An antibody Fv against a helical face of ESAT-6

The binder covers a mostly helical surface, with a short adjoining loop, on ESAT-6, a type VII secretion system protein from Thermomonosporaceae. This surface mixes charged and polar side chains with exposed hydrophobic ones.

Target sequence: MAGVLFDNPFYAKLGQAVNGVRKDAIDLERMLNSSFDVAQRAQRDPSFHSSVDNQRRQLRWALLSIVQAAEDALRNTPTKVTAEEAVLGGKGPYGSPSPW

Starting Fv: VH: QVQLVQSGAEVKKPGSSVKVSCKASGGNFDDSVYGWVRQAPGQGLEWVGSVIPILDMANYARKFQGRVTITADKSSNIAYMELTSLRFEDTAVYYCARIDNYDDEDGLLRLLDGVGVWGQGTTVTVSS VL: QSALTQPPSASGSPGQSVTISCTGTYNDVGIYSYVSWYQQHAGKVPKLMIFEDSKRPSGVPDRFSGSKSGNTASLTVSGLQAEDEADYYCSSRVGSLTLWVFGGGTKLTVL

HC and LC denote the antibody's heavy and light chains, each numbered sequentially rather than by an antibody scheme. Every structure and outcome here is a computer prediction, not a measurement.

At the outset, HC CDR1 and CDR2 gather around target Trp61, while HC CDR3 reaches target Ala25, Ile26, Arg60, Trp61, Leu64 and Glu71. The LC meets the target between Leu64 and Asn76. Each mutant is compared with the parent sequence, the best design up to that point.

1. HC Ile54Leu and Asp113Ile with LC Ile31Val rank worse. In the parent sequence, HC Ile54 lies against target Arg57, Gln58 and Trp61, LC Ile31 rests on target Asn76, and HC Asp113 has no stable contact. The mutant cannot be placed reliably, so the cause is unclear.

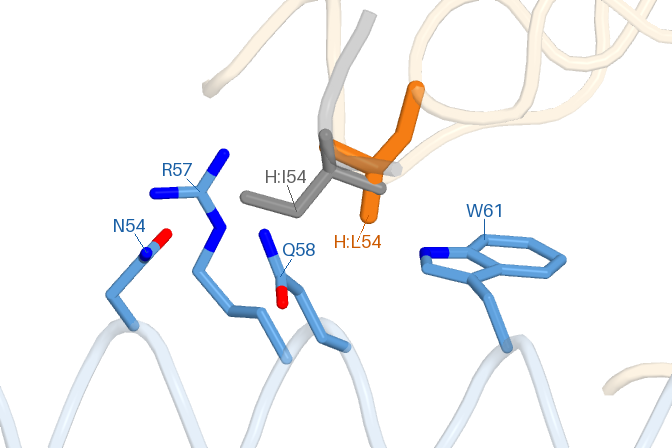
HC Ile54Leu near target Arg57, Gln58 and Trp61, with the old side chain gray, the new one orange and target residues blue. Dashes in these pictures mark polar contacts in a single prediction; the text goes by what most predictions agree on, which may be fewer bonds.

2. HC Asp103Glu with Leu108Trp is predicted to be strongly deleterious. HC Asp103 forms a salt bridge with target Arg60, and HC Leu108 fits against target Ala25 and Ile26. No dependable pose emerges. Glutamate keeps the charge but reaches further, and tryptophan is much bulkier, so either could spoil the fit.

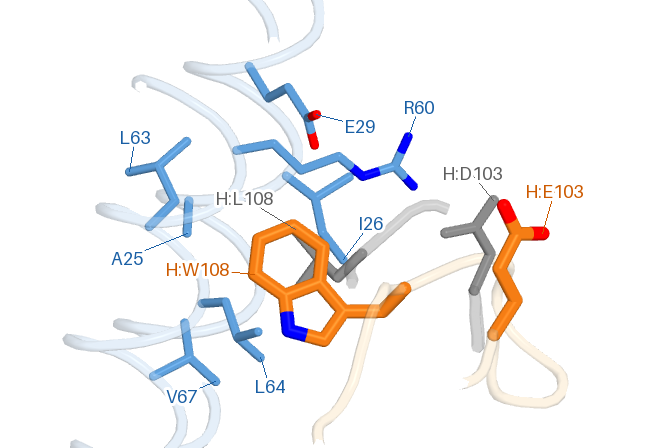
HC Leu108Trp and Asp103Glu near target Ala25, Ile26 and Arg60.

3. HC Gly107Asp with Leu109Gly ranks far worse. HC Leu109 nestles among target Arg60, Trp61 and Leu64, while HC Gly107 grazes target Glu29 and Arg60. The mutant's pose is uncertain, but it plausibly suffers from losing a central hydrophobic side chain, bringing an acid near Glu29, or both.

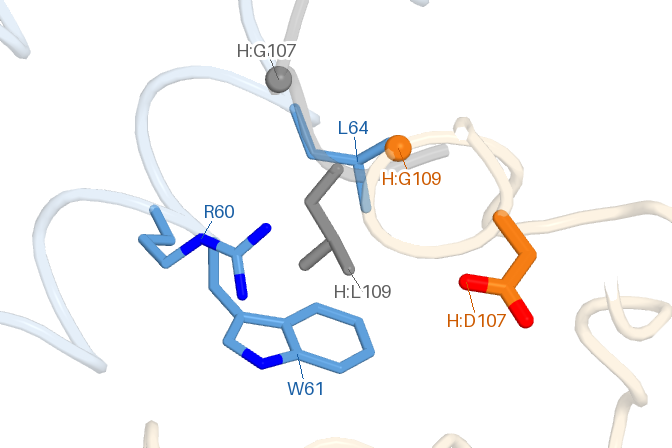
HC Leu109Gly and Gly107Asp, overlaid on the parent pose, with target Arg60, Trp61 and Leu64.

4. HC Leu55Asn with LC Ile31Thr, Arg93Val and Leu97Pro is predicted to impair binding. Valine cannot reproduce LC Arg93's hydrogen bond to target Gln68 or salt bridge to Asp72. The other mutations alter nonpolar side chains touching target Trp61, Asn76 and the Leu64, Ser65 and Gln68 patch. Without a trustworthy pose, these effects cannot be separated.

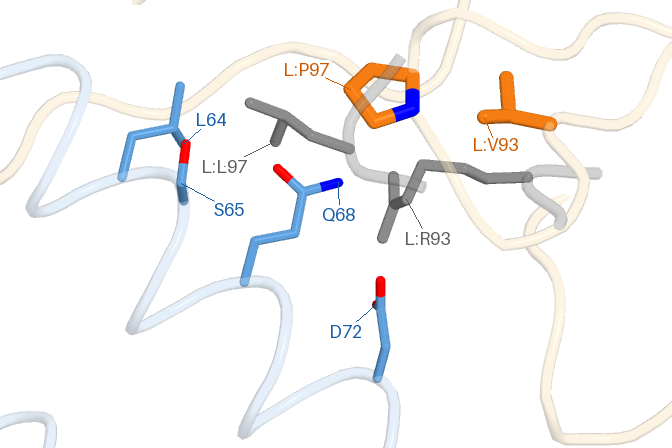
LC Arg93Val and Leu97Pro near target Leu64, Ser65, Gln68 and Asp72.

5. HC Ile52Val with LC Leu97Ile is predicted to be neutral. HC Val52 still meets target Trp61, and LC Ile97 keeps the contacts with target Leu64, Ser65 and Gln68 while also reaching Trp61. Both sites seem to tolerate these small aliphatic changes. The parent sequence stays.

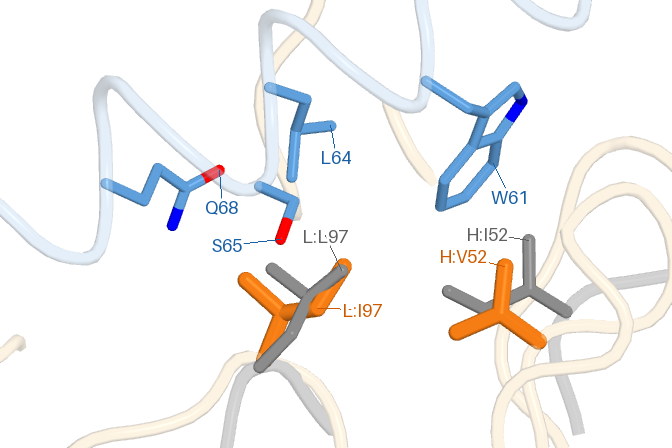
LC Leu97Ile and HC Ile52Val with target Trp61, Leu64, Ser65 and Gln68.

6. Predicted affinity is much lower for HC Asp30Asn and Gly107Ser with LC Tyr34His and Leu97Met. LC Tyr34 lies against target Arg75 and hydrogen-bonds to it, which the shorter histidine may not manage. LC Leu97 is also in firm contact, whereas both HC residues only skim the target. No credible pose is available to test these ideas.

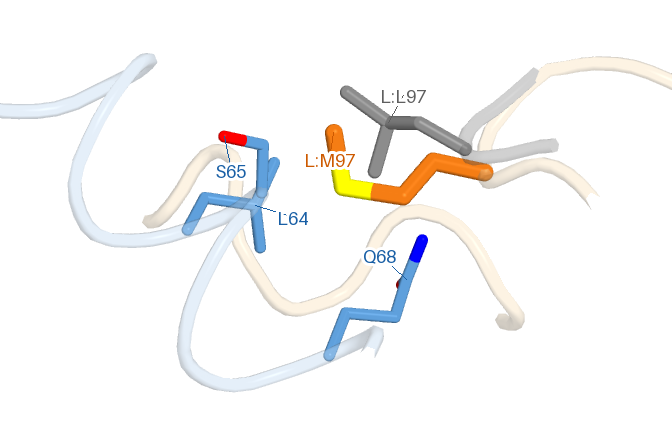
LC Leu97Met, overlaid on the parent pose, with target Leu64, Ser65 and Gln68.

7. HC Ala58Thr with LC Thr98Ser is favored by the calculation. Neither old residue holds a stable contact, and afterwards LC Ser98 merely brushes target Gln68. The pose shifts, however, bringing LC Tyr32 against target Glu71 and Leu74, so the benefit may be indirect. This mutant becomes the parent sequence.

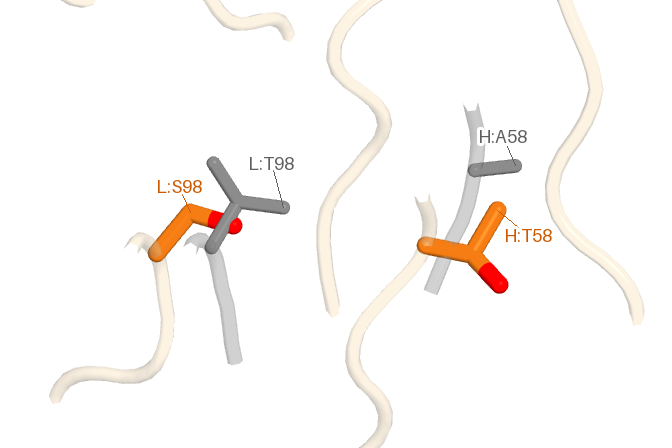
LC Thr98Ser and HC Ala58Thr, with no target residue near enough to be drawn.

8. HC Met57Gln with LC Tyr32Asp ranks about level with the parent sequence, which is retained. HC position 57 stays free of lasting contacts. LC Asp32 gives up tyrosine's packing on target Glu71 and Leu74 and only grazes Arg75. A new salt bridge from HC Asp30 to target Arg57 may offset that loss.

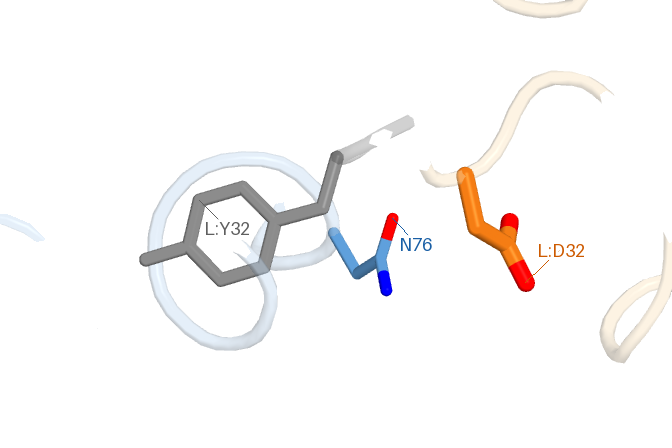
LC Tyr32Asp near target Asn76, with the parent binder overlaid on the new pose.

9. HC Leu55Ser and Arg110Asp with LC Tyr32Ala and Ser33Glu are strongly disfavored by the calculation, and yield no reliable pose. HC Arg110 pairs with target Glu71, despite lying near target Arg22, so aspartate would face a like charge in place of a partner. HC Ser55 also offers target Trp61 less nonpolar surface. Losing the LC Tyr32 ring was tolerated in mutant 8, and LC Ser33 only skims target Arg75.

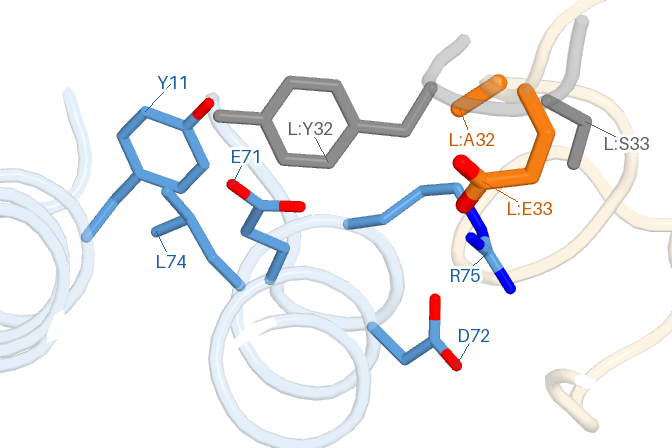
LC Tyr32Ala and Ser33Glu, overlaid on the parent pose, near target Glu71, Leu74 and Arg75.

10. HC Ile54Val, Leu55Val and Arg110His with LC Ser96Phe rank far worse. Both valines still touch target Trp61, and LC Phe96 meets target Ala69. But HC His110 loses the salt bridge to target Glu71, and in the shifted pose LC Tyr32 leaves Glu71 and Leu74 while LC Leu97 leaves Gln68. Together with mutant 9, this suggests that HC Arg110 matters, though neither isolates it.

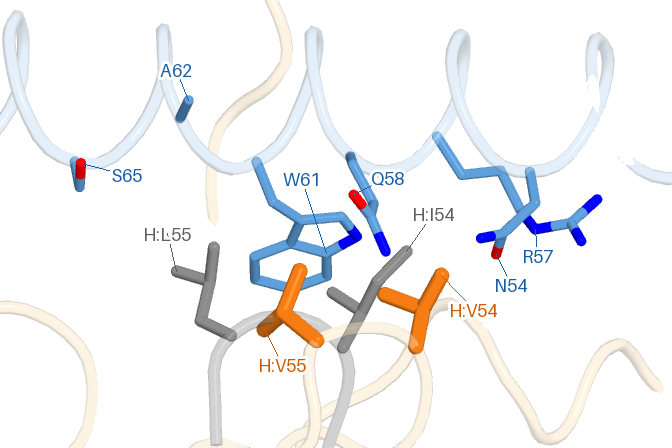
HC Ile54Val and Leu55Val with target Arg57, Gln58 and Trp61.

11. Predicted affinity is essentially unchanged by HC Asp30Glu and Ile54Met with LC Gly95Asp. The longer HC Glu30 forms a salt bridge with target Arg57, HC Met54 keeps isoleucine's contacts, and LC Asp95 just brushes target Asp72. LC Ser96 gains target Ala69, but LC Tyr32 loses Glu71 and LC Leu97 loses Gln68. Gains and losses seem to cancel, and the parent sequence stays.

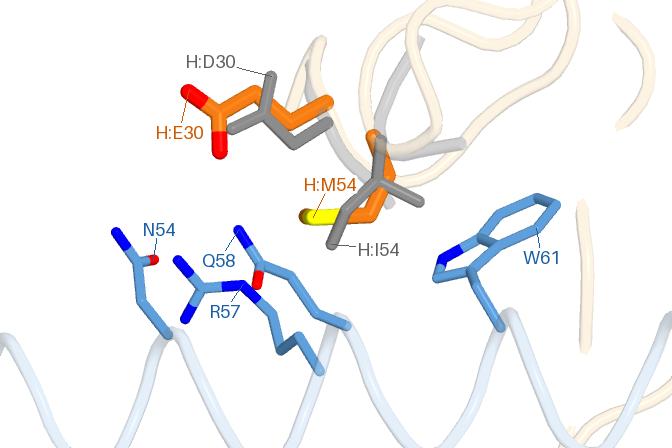
HC Ile54Met and Asp30Glu with target Arg57, Gln58 and Trp61.

12. HC Asn101Pro with LC Tyr32Asp, Gly95Asp and Leu97Arg is predicted to be beneficial. Where asparagine only grazed target Trp61, HC Pro101 sits against it, and proline rings often suit aromatic faces. HC Met57 also reaches target Ser65. Both LC aspartates lie loosely by target Arg75, and LC Arg97 trades leucine's packing and backbone hydrogen bond for a glancing contact with target Asp72. Proline is a plausible but unproven source of the gain. All four mutations are carried forward.

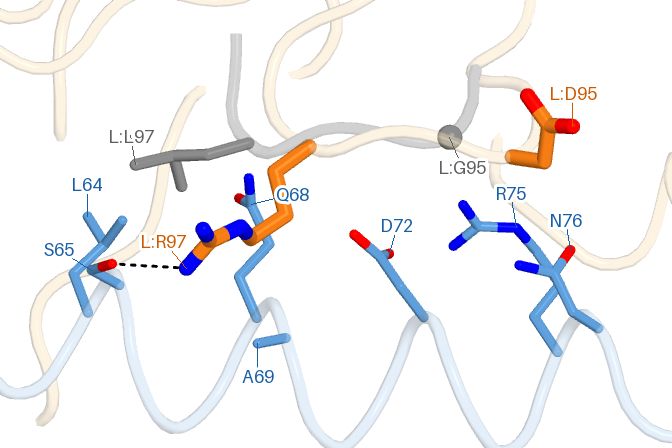
LC Leu97Arg and Gly95Asp near target Gln68, Asp72, Arg75 and Asn76.

13. HC Asp30Ile, Asp103Asn and Leu108Ser with LC Val29Asn are predicted to impair binding severely. The mutant, which finds no convincing pose, removes the acids paired with target Arg57 and Arg60 and the leucine covering target Ala25 and Ile26. These seem likelier causes than LC Val29, which only skims target Arg75 and Thr79.

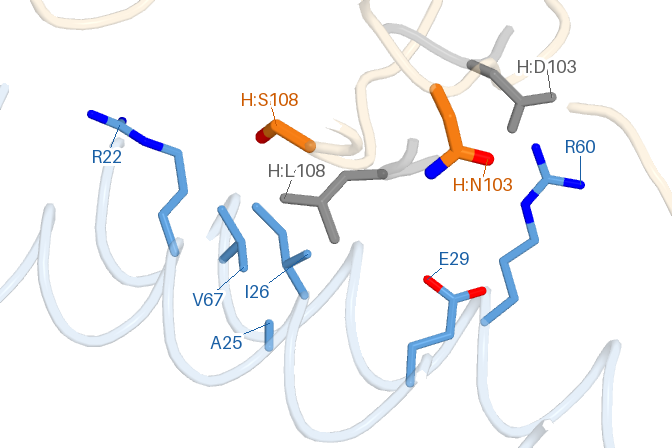
HC Leu108Ser and Asp103Asn near target Ala25, Ile26 and Arg60.

14. HC Asp31Ile with Asp103Leu ranks far worse, again without a dependable pose. HC Asp31 lightly touches target Arg57 and Trp61, and leucine cannot replace HC Asp103's salt bridge to target Arg60. Glutamate, asparagine and leucine at position 103 all accompany large losses, hinting that both length and charge matter, although none is tested alone.

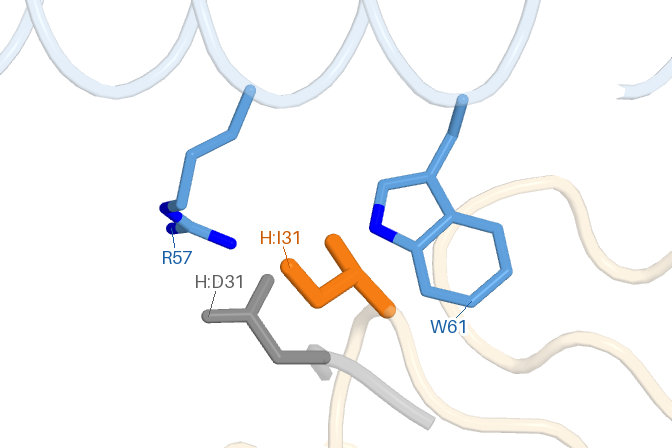
HC Asp31Ile, overlaid on the parent pose, with target Arg57 and Trp61.

15. HC Asp30Glu, Ile54Met and Met57Gln are predicted to improve binding, and are kept. HC Gln57 turns packing on target Ser65 into a hydrogen bond, HC Met54 preserves the existing contacts, and HC Glu30 loses aspartate's salt bridge to target Arg57. Further away, LC Tyr26 now lies against target Asn76 and Thr77 and hydrogen-bonds to the Asn76 backbone. Each mutation appeared earlier in a neutral mutant, so the benefit apparently depends on the combination or the background.

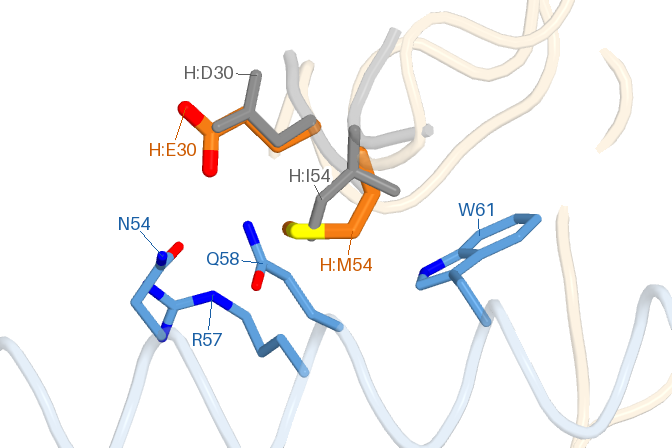
HC Ile54Met and Asp30Glu beside target Asn54, Arg57, Gln58 and Trp61.

Mutant 15 is the best design overall and ranks far better than the start, with moderate confidence in its modelled interface. It carries HC Asp30Glu, Ile54Met, Met57Gln, Ala58Thr and Asn101Pro, and LC Tyr32Asp, Gly95Asp, Leu97Arg and Thr98Ser.

Final Fv: VH: QVQLVQSGAEVKKPGSSVKVSCKASGGNFEDSVYGWVRQAPGQGLEWVGSVIPMLDQTNYARKFQGRVTITADKSSNIAYMELTSLRFEDTAVYYCARIDPYDDEDGLLRLLDGVGVWGQGTTVTVSS VL: QSALTQPPSASGSPGQSVTISCTGTYNDVGIDSYVSWYQQHAGKVPKLMIFEDSKRPSGVPDRFSGSKSGNTASLTVSGLQAEDEADYYCSSRVDSRSLWVFGGGTKLTVL

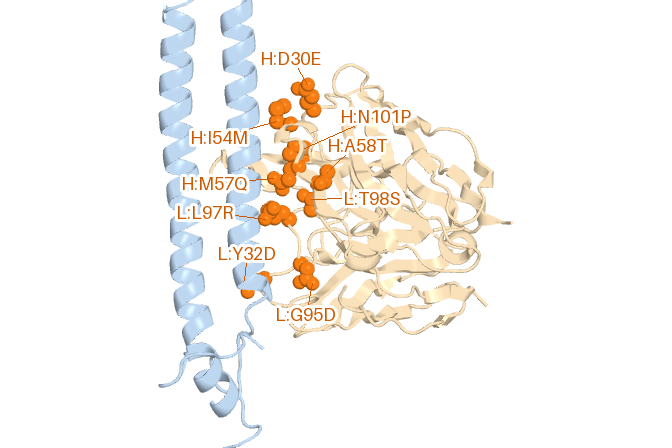
The whole final complex, with the target pale blue, the binder pale orange and side chains that differ from the start as orange spheres.

The predictions favor a nonpolar pocket around target Trp61, built from HC Val33, Ile52, Met54, Leu55, Pro101, Leu109 and Leu111, with a hydrogen bond from HC Asp31. HC Leu109 and Leu111 also cover target Leu64, and HC Leu108 suits target Ala25 and Ile26. Around this core they favor complementary charges: HC Asp103 for target Arg60, HC Arg110 for target Glu71 and LC Arg93 for target Asp72.

Polar side chains suit the rim. In the final model, HC Gln57 and LC Arg97 hydrogen-bond to target Ser65, LC Asp32 to target Tyr11, and LC Tyr26 and Asn27 to target Asn76. A salt bridge to target Arg57 appears optional. Since the mutations were always tested in groups, the warnings are inferences, but the predictions argue against disturbing the three core charge pairs, greatly resizing HC Leu108 or Leu109, replacing HC Gly107, or making HC Leu55 polar.